The target is dihydroneopterin aldolase from Gammaproteobacteria.

Target sequence: MAEPRSYHCGSAKMAHDGTPGGEPVNNAGRITVSRLEIDTIVGAYARERKVLQTIYLDLDIDYDFGPPAASDDLTAAVDYHHLSNQLTRYIQDQQFELLETLTVSSSAFLLEHYPSIRGLTITVHKPSALGSAEQVSASFSQSAT

Starting antibody Fv, with heavy (H:) and light (L:) chains each numbered sequentially: VH: DVQLQESGPSLVKPSQTLSLTCSVTGDSISGRIWSWIRKFPGNRLEYMGYVLGEGFALYNPSLKSRISITRDTSKNQYYLDLNSVTTEDTATYYCANRPLEYWGQGTLVTVSA VL: DIVLTQSPATLSVTPGNSVSLSCRASQSVDEFLHWYQQKSHESPRLLIKYISELNSGIPSRFSGSGSGTDFTLSINSVETEDFGMYFCQQSFFHPKTFGGGTKLEIK

Predicted complex (target, then binder):
Amino acid sequence: MAEPRSYHCGSAKMAHDGTPGGEPVNNAGRITVSRLEIDTIVGAYARERKVLQTIYLDLDIDYDFGPPAASDDLTAAVDYHHLSNQLTRYIQDQQFELLETLTVSSSAFLLEHYPSIRGLTITVHKPSALGSAEQVSASFSQSAT
Amino acid sequence: DVQLQESGPSLVKPSQTLSLTCSVTGDSISGRIWSWIRKFPGNRLEYMGYVLGEGFALYNPSLKSRISITRDTSKNQYYLDLNSVTTEDTATYYCANRPLEYWGQGTLVTVSA
Amino acid sequence: DIVLTQSPATLSVTPGNSVSLSCRASQSVDEFLHWYQQKSHESPRLLIKYISELNSGIPSRFSGSGSGTDFTLSINSVETEDFGMYFCQQSFFHPKTFGGGTKLEIK
Repeated sequence: MAEPRSYHCGSAKMAHDGTPGGEPVNNAGRITVSRLEIDTIVGAYARERKVLQTIYLDLDIDYDFGPPAASDDLTAAVDYHHLSNQLTRYIQDQQFELLETLTVSSSAFLLEHYPSIRGLTITVHKPSALGSAEQVSASFSQSAT
Repeated sequence: DVQLQESGPSLVKPSQTLSLTCSVTGDSISGRIWSWIRKFPGNRLEYMGYVLGEGFALYNPSLKSRISITRDTSKNQYYLDLNSVTTEDTATYYCANRPLEYWGQGTLVTVSA
Repeated sequence: DIVLTQSPATLSVTPGNSVSLSCRASQSVDEFLHWYQQKSHESPRLLIKYISELNSGIPSRFSGSGSGTDFTLSINSVETEDFGMYFCQQSFFHPKTFGGGTKLEIK
């Protein structure tokens, strides 16, 4: 049996309104990954295309905690360790020029490969300041339903 | 059980805009990734782009500024507009929800004078 | 764009025999390599996702393997319903790309 199917497909979810008398399954559970550190090529200037820069990501991941809370089984959950590692490799290999593209493409990547995610906010911090700013940040949010 | 269905014209004249609709049932298009893919004669598949539920879209650079993918969450539909078509745009067009999950049945669009 | 090169272009096989189809990527696509079958007049059907995960409802005679840049789809004991086109697809780099396909036909 191939290992970790839950990491890429997510658990099948009960329909929001599919159970008679049931409540919507989009009950807000949130996992926050704070200050995920990524060393990567990022930036549009020629000098930036050859030198690693450190960026930091904050992720808010909303999904239905019901299944994982009921079973205490990782396969029913969004595995934030696996997710963080995949996202890190994704960003490193894309070598994005713009923070806007990095932020939106990273959001799309997670939503594609973790279908149980019902809402997602990614904020990217780039501390390589322009001299007078501590950092530049880009933020993107998408709510399911 | 998610279902996608393409609709639109089967014949488009060169230089016109090809416009297709994907109707989705069984899930809301909010918060998801909604894609268009086409298959040319000769079995070459091309990923055209996607739209997020919020409305942001990302397109294959090969289509430059000819392509627009949009959505209407109140109708649970998303759309493809491809401008300035030529006979080289003749293909079967598919809508898909994250191509790892669900595809529509496909609709053949012929570009011919 | 990531080029996925599938070989052979056509593979003729007698039902009951086993085959392997190759997909090579122009650079590593990590684990984000998937396999589809497309029969005449049908939409693509997902067989294998993430290199080796069998999709729901797909017979166990199908399997996938590989890593990085070299990937293989194997069909153990080909059945008559298996004839058609097979495509690999990567979902790691923008734009997503498909291989050129392998046609599996009766010998």

Every structure here is a prediction, and every ranking is computed from those structures rather than measured.

## Trial 1: L:F32R

L:F32R ranks far worse than the starting design, our first incumbent. In CDR-L1, L:Phe32 rests against Gln86, Phe109 and His113 of the target (target residues carry no prefix). With arginine, the antibody cannot be placed reliably, perhaps because a flexible, charged chain is a poor substitute for a flat ring.

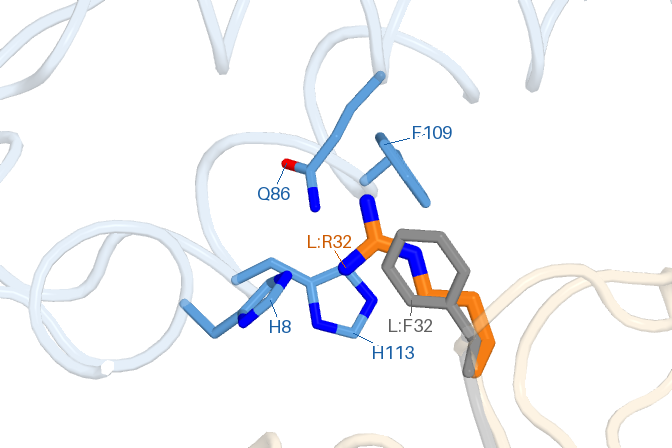
L:F32R overlaid on the earlier pose near Gln86, Phe109 and His113, with the old side chain gray, the new one orange and target residues blue. Only one of the repeated predictions is pictured each time, with dashes for its possible hydrogen bonds; the text counts only contacts that most of the models share.

## Trial 2: H:G55D

With H:G55D, the ranking is about the same, and the incumbent stays. Neither glycine nor aspartate at this CDR-H2 position keeps steady contact with the target. Nearby, H:Leu52 and H:Phe56 lose touch with Phe140 at no evident cost.

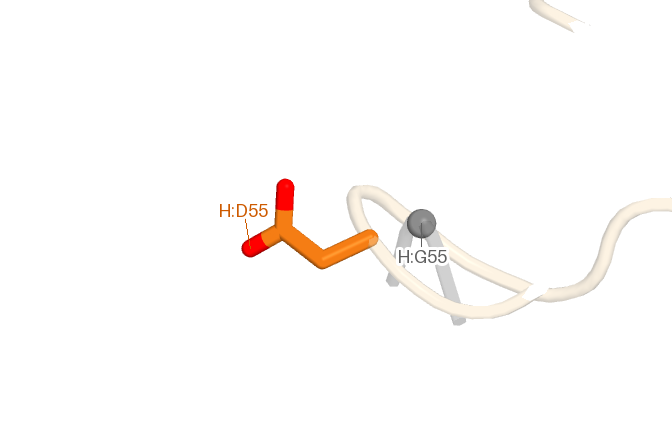
H:G55D, with no target residue close enough to draw.

## Trial 3: L:S91F

L:S91F ranks far worse. The small L:Ser91 in CDR-L3 only grazes Phe109, Glu112 and His113, and phenylalanine leaves the binding geometry uncertain. There is probably too little room for a ring.

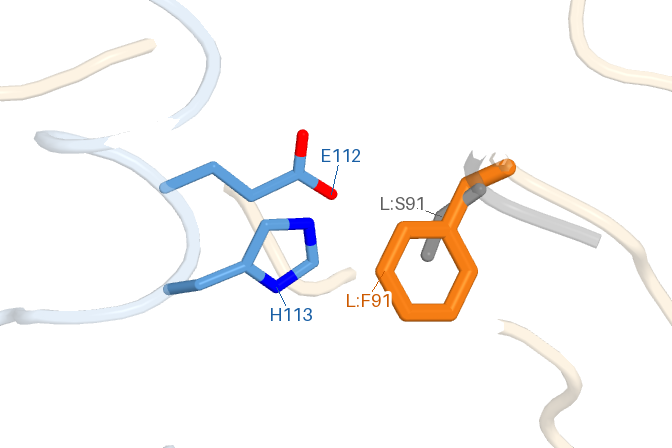
L:S91F overlaid on the earlier pose beside Glu112 and His113.

## Trial 4: L:E53Q and L:S91I

Together, L:E53Q and L:S91I rank far worse. The first removes the charge from a CDR-L2 residue touching Arg5, and the second puts a branched side chain in place of L:Ser91. No dependable complex emerges. Crowding at L:91 would echo trial 3, but either mutation could contribute.

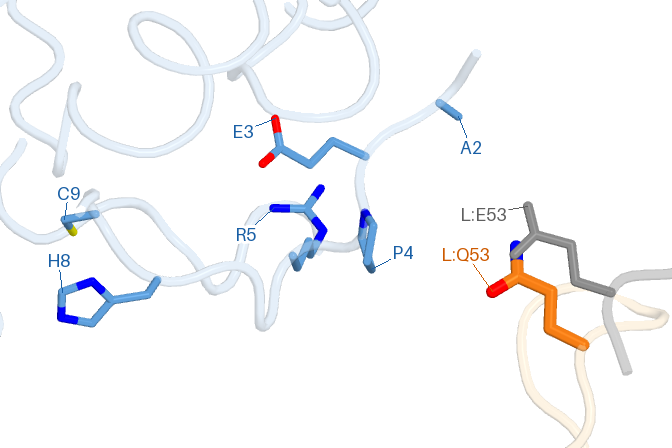
L:E53Q near target residues including Pro4, Arg5 and His8.

## Trial 5: L:F92G and L:F93W

The CDR-L3 pair L:F92G and L:F93W ranks far worse. In the incumbent, L:Phe92 lies against Tyr90 and Asp93 and hydrogen-bonds to Gln94 through its backbone, while L:Phe93 touches Asp93 and Gln94. The variant has no reliable pose. Stripping one ring, loosening the backbone or enlarging the other ring could each unsettle the loop.

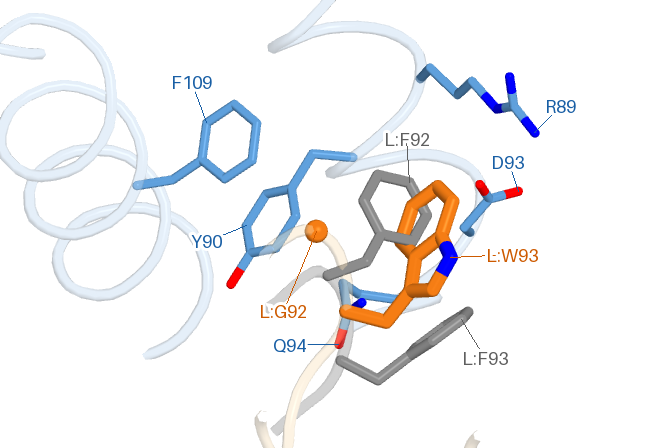
L:F92G and L:F93W with Arg89, Tyr90, Asp93, Gln94 and Phe109.

## Trial 6: L:F93L

L:F93L ranks better and becomes the incumbent. Leucine keeps the contacts with Asp93 and Gln94 and adds Tyr90. L:Phe92 gives up its backbone bond to Gln94 but reaches Arg89, and hydrogen bonds form from L:Glu31 to His82 and from the L:Ser91 backbone to His113. The smaller hydrophobic side chain seems to let the light chain settle more snugly against the target's helices.

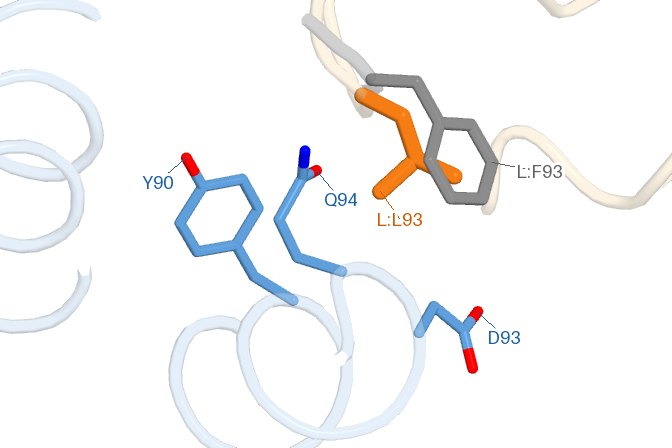
L:F93L beside Tyr90, Asp93 and Gln94.

## Trial 7: L:F32L

Compared with the new incumbent, L:F32L ranks far worse. Leucine preserves the hydrophobic character of L:Phe32, yet the pose becomes uncertain, as it does with arginine. The patch formed by Gln86, Phe109 and His113 appears to need the ring's broad, flat face.

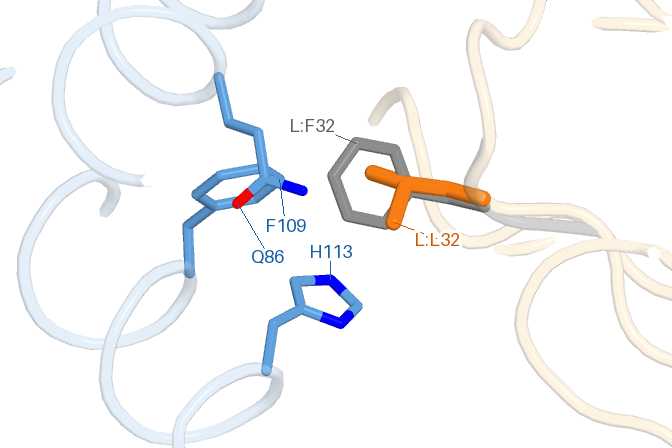
L:F32L overlaid on the earlier pose near Gln86, Phe109 and His113.

## Trial 8: H:Y50R and L:S91H

Combining H:Y50R with L:S91H ranks far worse. H:Tyr50 in CDR-H2 sits against Ala108, and the L:Ser91 backbone bonds to His113. The variant cannot be positioned with confidence. A charge beside nonpolar Ala108 and renewed crowding at L:91 are both plausible causes.

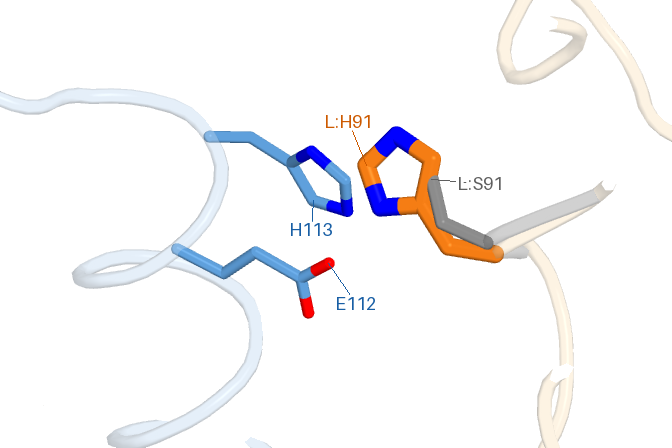
L:S91H overlaid on the earlier pose beside Glu112 and His113.

## Trial 9: H:E54Y and L:E31N

H:E54Y with L:E31N ranks far worse. H:Glu54 in CDR-H2 rests on Gln142, which tyrosine merely brushes. In CDR-L1, L:Glu31 hydrogen-bonds to His82 and Gln86, whereas the shorter, neutral asparagine makes no lasting contact. L:Asp30 picks up a bond to Gln86, evidently too little compensation. Both mutated sites lose contact, so neither can be singled out.

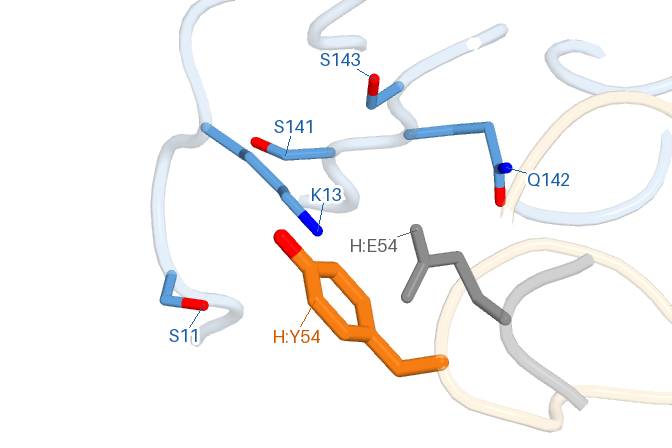
H:E54Y near target residues including Ser141, Gln142 and Ser143.

## Trial 10: H:L52F and H:R98Q

H:L52F plus H:R98Q ranks better, and both are carried forward. Where H:Leu52 touches Ala108 and Phe140, phenylalanine also reaches Val104, Ser107, Leu111 and Gln142, covering more of a largely hydrophobic patch between helix and strand. In CDR-H3, glutamine keeps arginine's contact with Glu112 and adds a hydrogen bond to it. Either change, or both, could account for the gain.

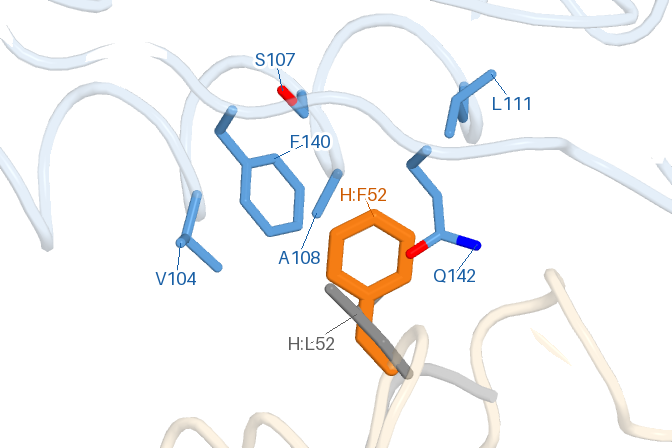
H:L52F, with the old binder overlaid on the new pose, among Val104, Ser107, Ala108, Leu111, Phe140 and Gln142.

## Trial 11: H:Y50L and L:H94F

The pairing of H:Y50L and L:H94F ranks better and takes over as incumbent. H:Leu50 touches Ala108 more lightly than tyrosine does, and L:Phe94 in CDR-L3 keeps histidine's backbone bond to Gln94, so the mutated sites do not explain the improvement. Elsewhere, H:Arg32 bonds to the Thr145 backbone, H:Ile33 meets Leu111 and H:Leu58 meets Val104, while H:Phe52 releases Ser107 and Leu111 and H:Phe56 releases Val104. The benefit may come from this reseating of the heavy chain.

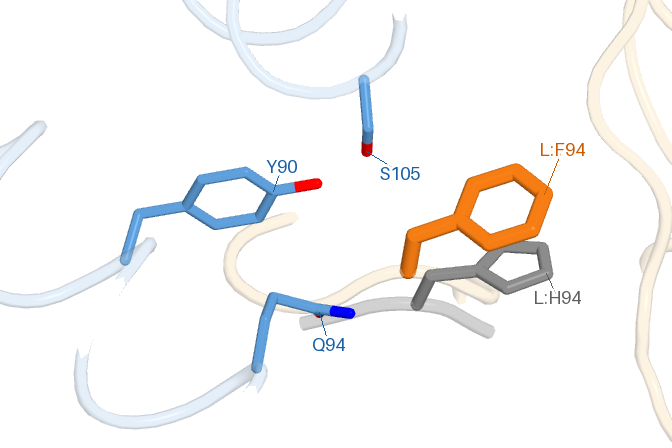
L:H94F with Tyr90, Gln94 and Ser105.

## Trial 12: L:Y50V

L:Y50V leaves the ranking essentially unchanged and is not kept. L:Tyr50 in CDR-L2 leans on His113 and hydrogen-bonds to it, while valine does neither. Other contacts shift both ways: H:Pro99 gains Glu112, for example, and H:Ser30 loses Thr145. The tyrosine looks less important than its contacts suggest.

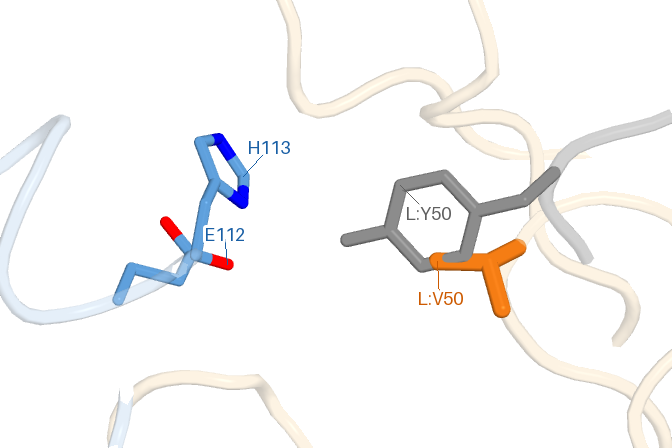
L:Y50V near Glu112 and His113.

## Trial 13: H:S30G and H:R32Y

In CDR-H1, H:S30G and H:R32Y together rank level with the incumbent, which stays. The hydrogen bonds from the H:Ser30 backbone and H:Arg32 to Thr145 disappear, and tyrosine lies against that residue instead. Thr145 ends the target chain, where mobility may make individual bonds worth little.

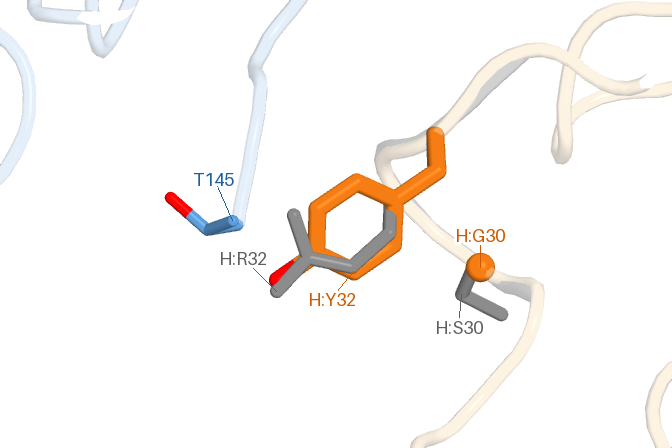
H:S30G and H:R32Y beside Thr145.

## Trial 14: L:Y50L and L:S91T

L:Y50L combined with L:S91T ranks worse. Leucine loses the tyrosine's hold on His113. Threonine keeps the backbone bond to His113 and presses against Glu112, while L:Glu31 loses its bond to Gln86, among other shifts. Since valine is tolerated at L:50, suspicion falls on threonine's extra methyl group, though this trial does not isolate it.

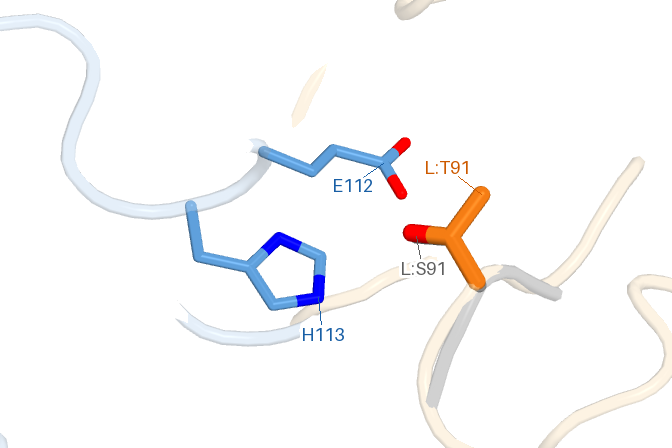
L:S91T beside Glu112 and His113.

## Trial 15: H:F52L and L:L93M

The variant carrying H:F52L and L:L93M ranks worse. Restoring leucine at H:52 keeps Ala108 and Phe140 but gives up Val104 and Gln142, and methionine at L:93 loses Tyr90. H:Gln98 also trades its bonds to the backbone of Ala108 and Glu112 for one to the Glu112 side chain. Thinner packing at either mutated site could explain the decline.

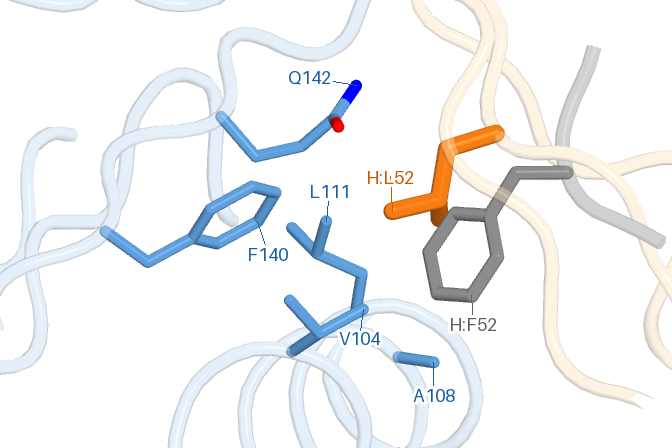
H:F52L among Val104, Ala108, Leu111, Phe140 and Gln142.

## Trial 16: H:G31D

H:G31D makes no appreciable difference to the ranking, so glycine stays. H:Gly31 in CDR-H1 forms a backbone-to-backbone hydrogen bond with Thr145, whereas aspartate lies along Ser143, Ala144 and Thr145. Although H:Ser30 also loses its bond there, the target's tail again seems to accept different arrangements.

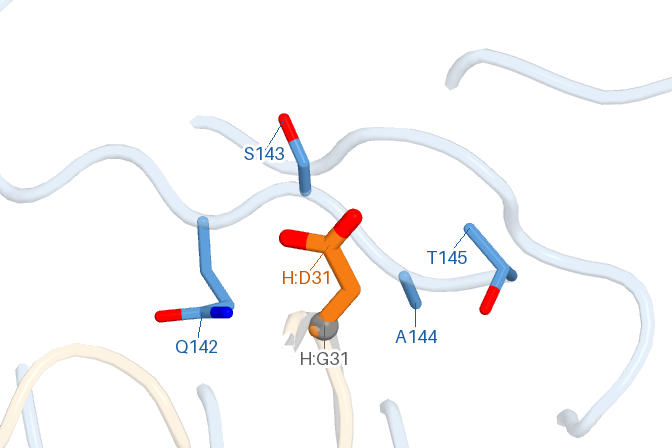
H:G31D alongside Gln142, Ser143, Ala144 and Thr145.

## Trial 17: L:S28R

With L:S28R, the design ranks about even with the incumbent and is not kept. L:Ser28 in CDR-L1 hydrogen-bonds to Arg89 through both backbone and side chain, and arginine retains only the backbone bond. That bond may be enough, and the long side chain can presumably turn away from the like charge.

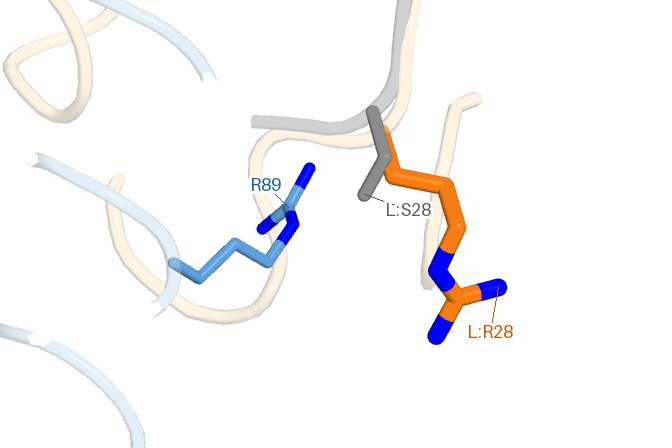
L:S28R next to Arg89.

## The final design

The best design is the incumbent from trial 11, carrying H:Y50L, H:L52F, H:R98Q, L:F93L and L:H94F. It ranks far better than the start, and its interface is predicted with confidence.

Final sequence: VH: DVQLQESGPSLVKPSQTLSLTCSVTGDSISGRIWSWIRKFPGNRLEYMGLVFGEGFALYNPSLKSRISITRDTSKNQYYLDLNSVTTEDTATYYCANQPLEYWGQGTLVTVSA VL: DIVLTQSPATLSVTPGNSVSLSCRASQSVDEFLHWYQQKSHESPRLLIKYISELNSGIPSRFSGSGSGTDFTLSINSVETEDFGMYFCQQSFLFPKTFGGGTKLEIK

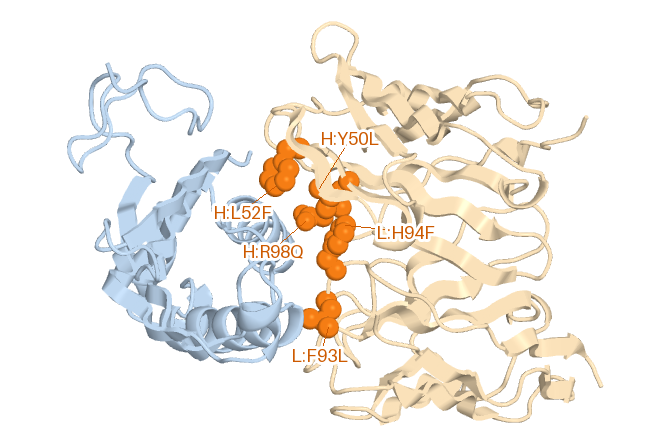
The final complex, with the target pale blue, the binder pale orange and side chains that differ from the start shown as orange spheres.

## What the target wants

On the light chain, the predictions favor an aromatic ring at L:32 against Gln86, Phe109 and His113, a small serine at L:91 with its backbone bonded to His113, and leucine at L:93 against Tyr90, Asp93 and Gln94. L:Phe92 and the hydrogen-bonding L:Glu31 also look worth keeping, although each is changed only in a pair. L:Lys96 forms a salt bridge with Glu112, but its importance is untested.

On the heavy chain, they favor hydrophobic cover for Val104, Ala108, Leu111 and Phe140, supplied by H:Phe52 with H:Ile33, H:Phe56 and H:Leu58. H:Gln98 adds a neutral amide that bonds to the helix backbone at Ala108 and Glu112. The support for H:Phe52 and H:Gln98, like that for H:Leu50 and L:Phe94, comes only from paired mutations.

The predictions argue most clearly against removing the ring at L:32 or adding bulk at L:91. The substitutions tried at H:30 to H:32, H:55 and L:28, and valine at L:50, are tolerated but bring no predicted gain in binding.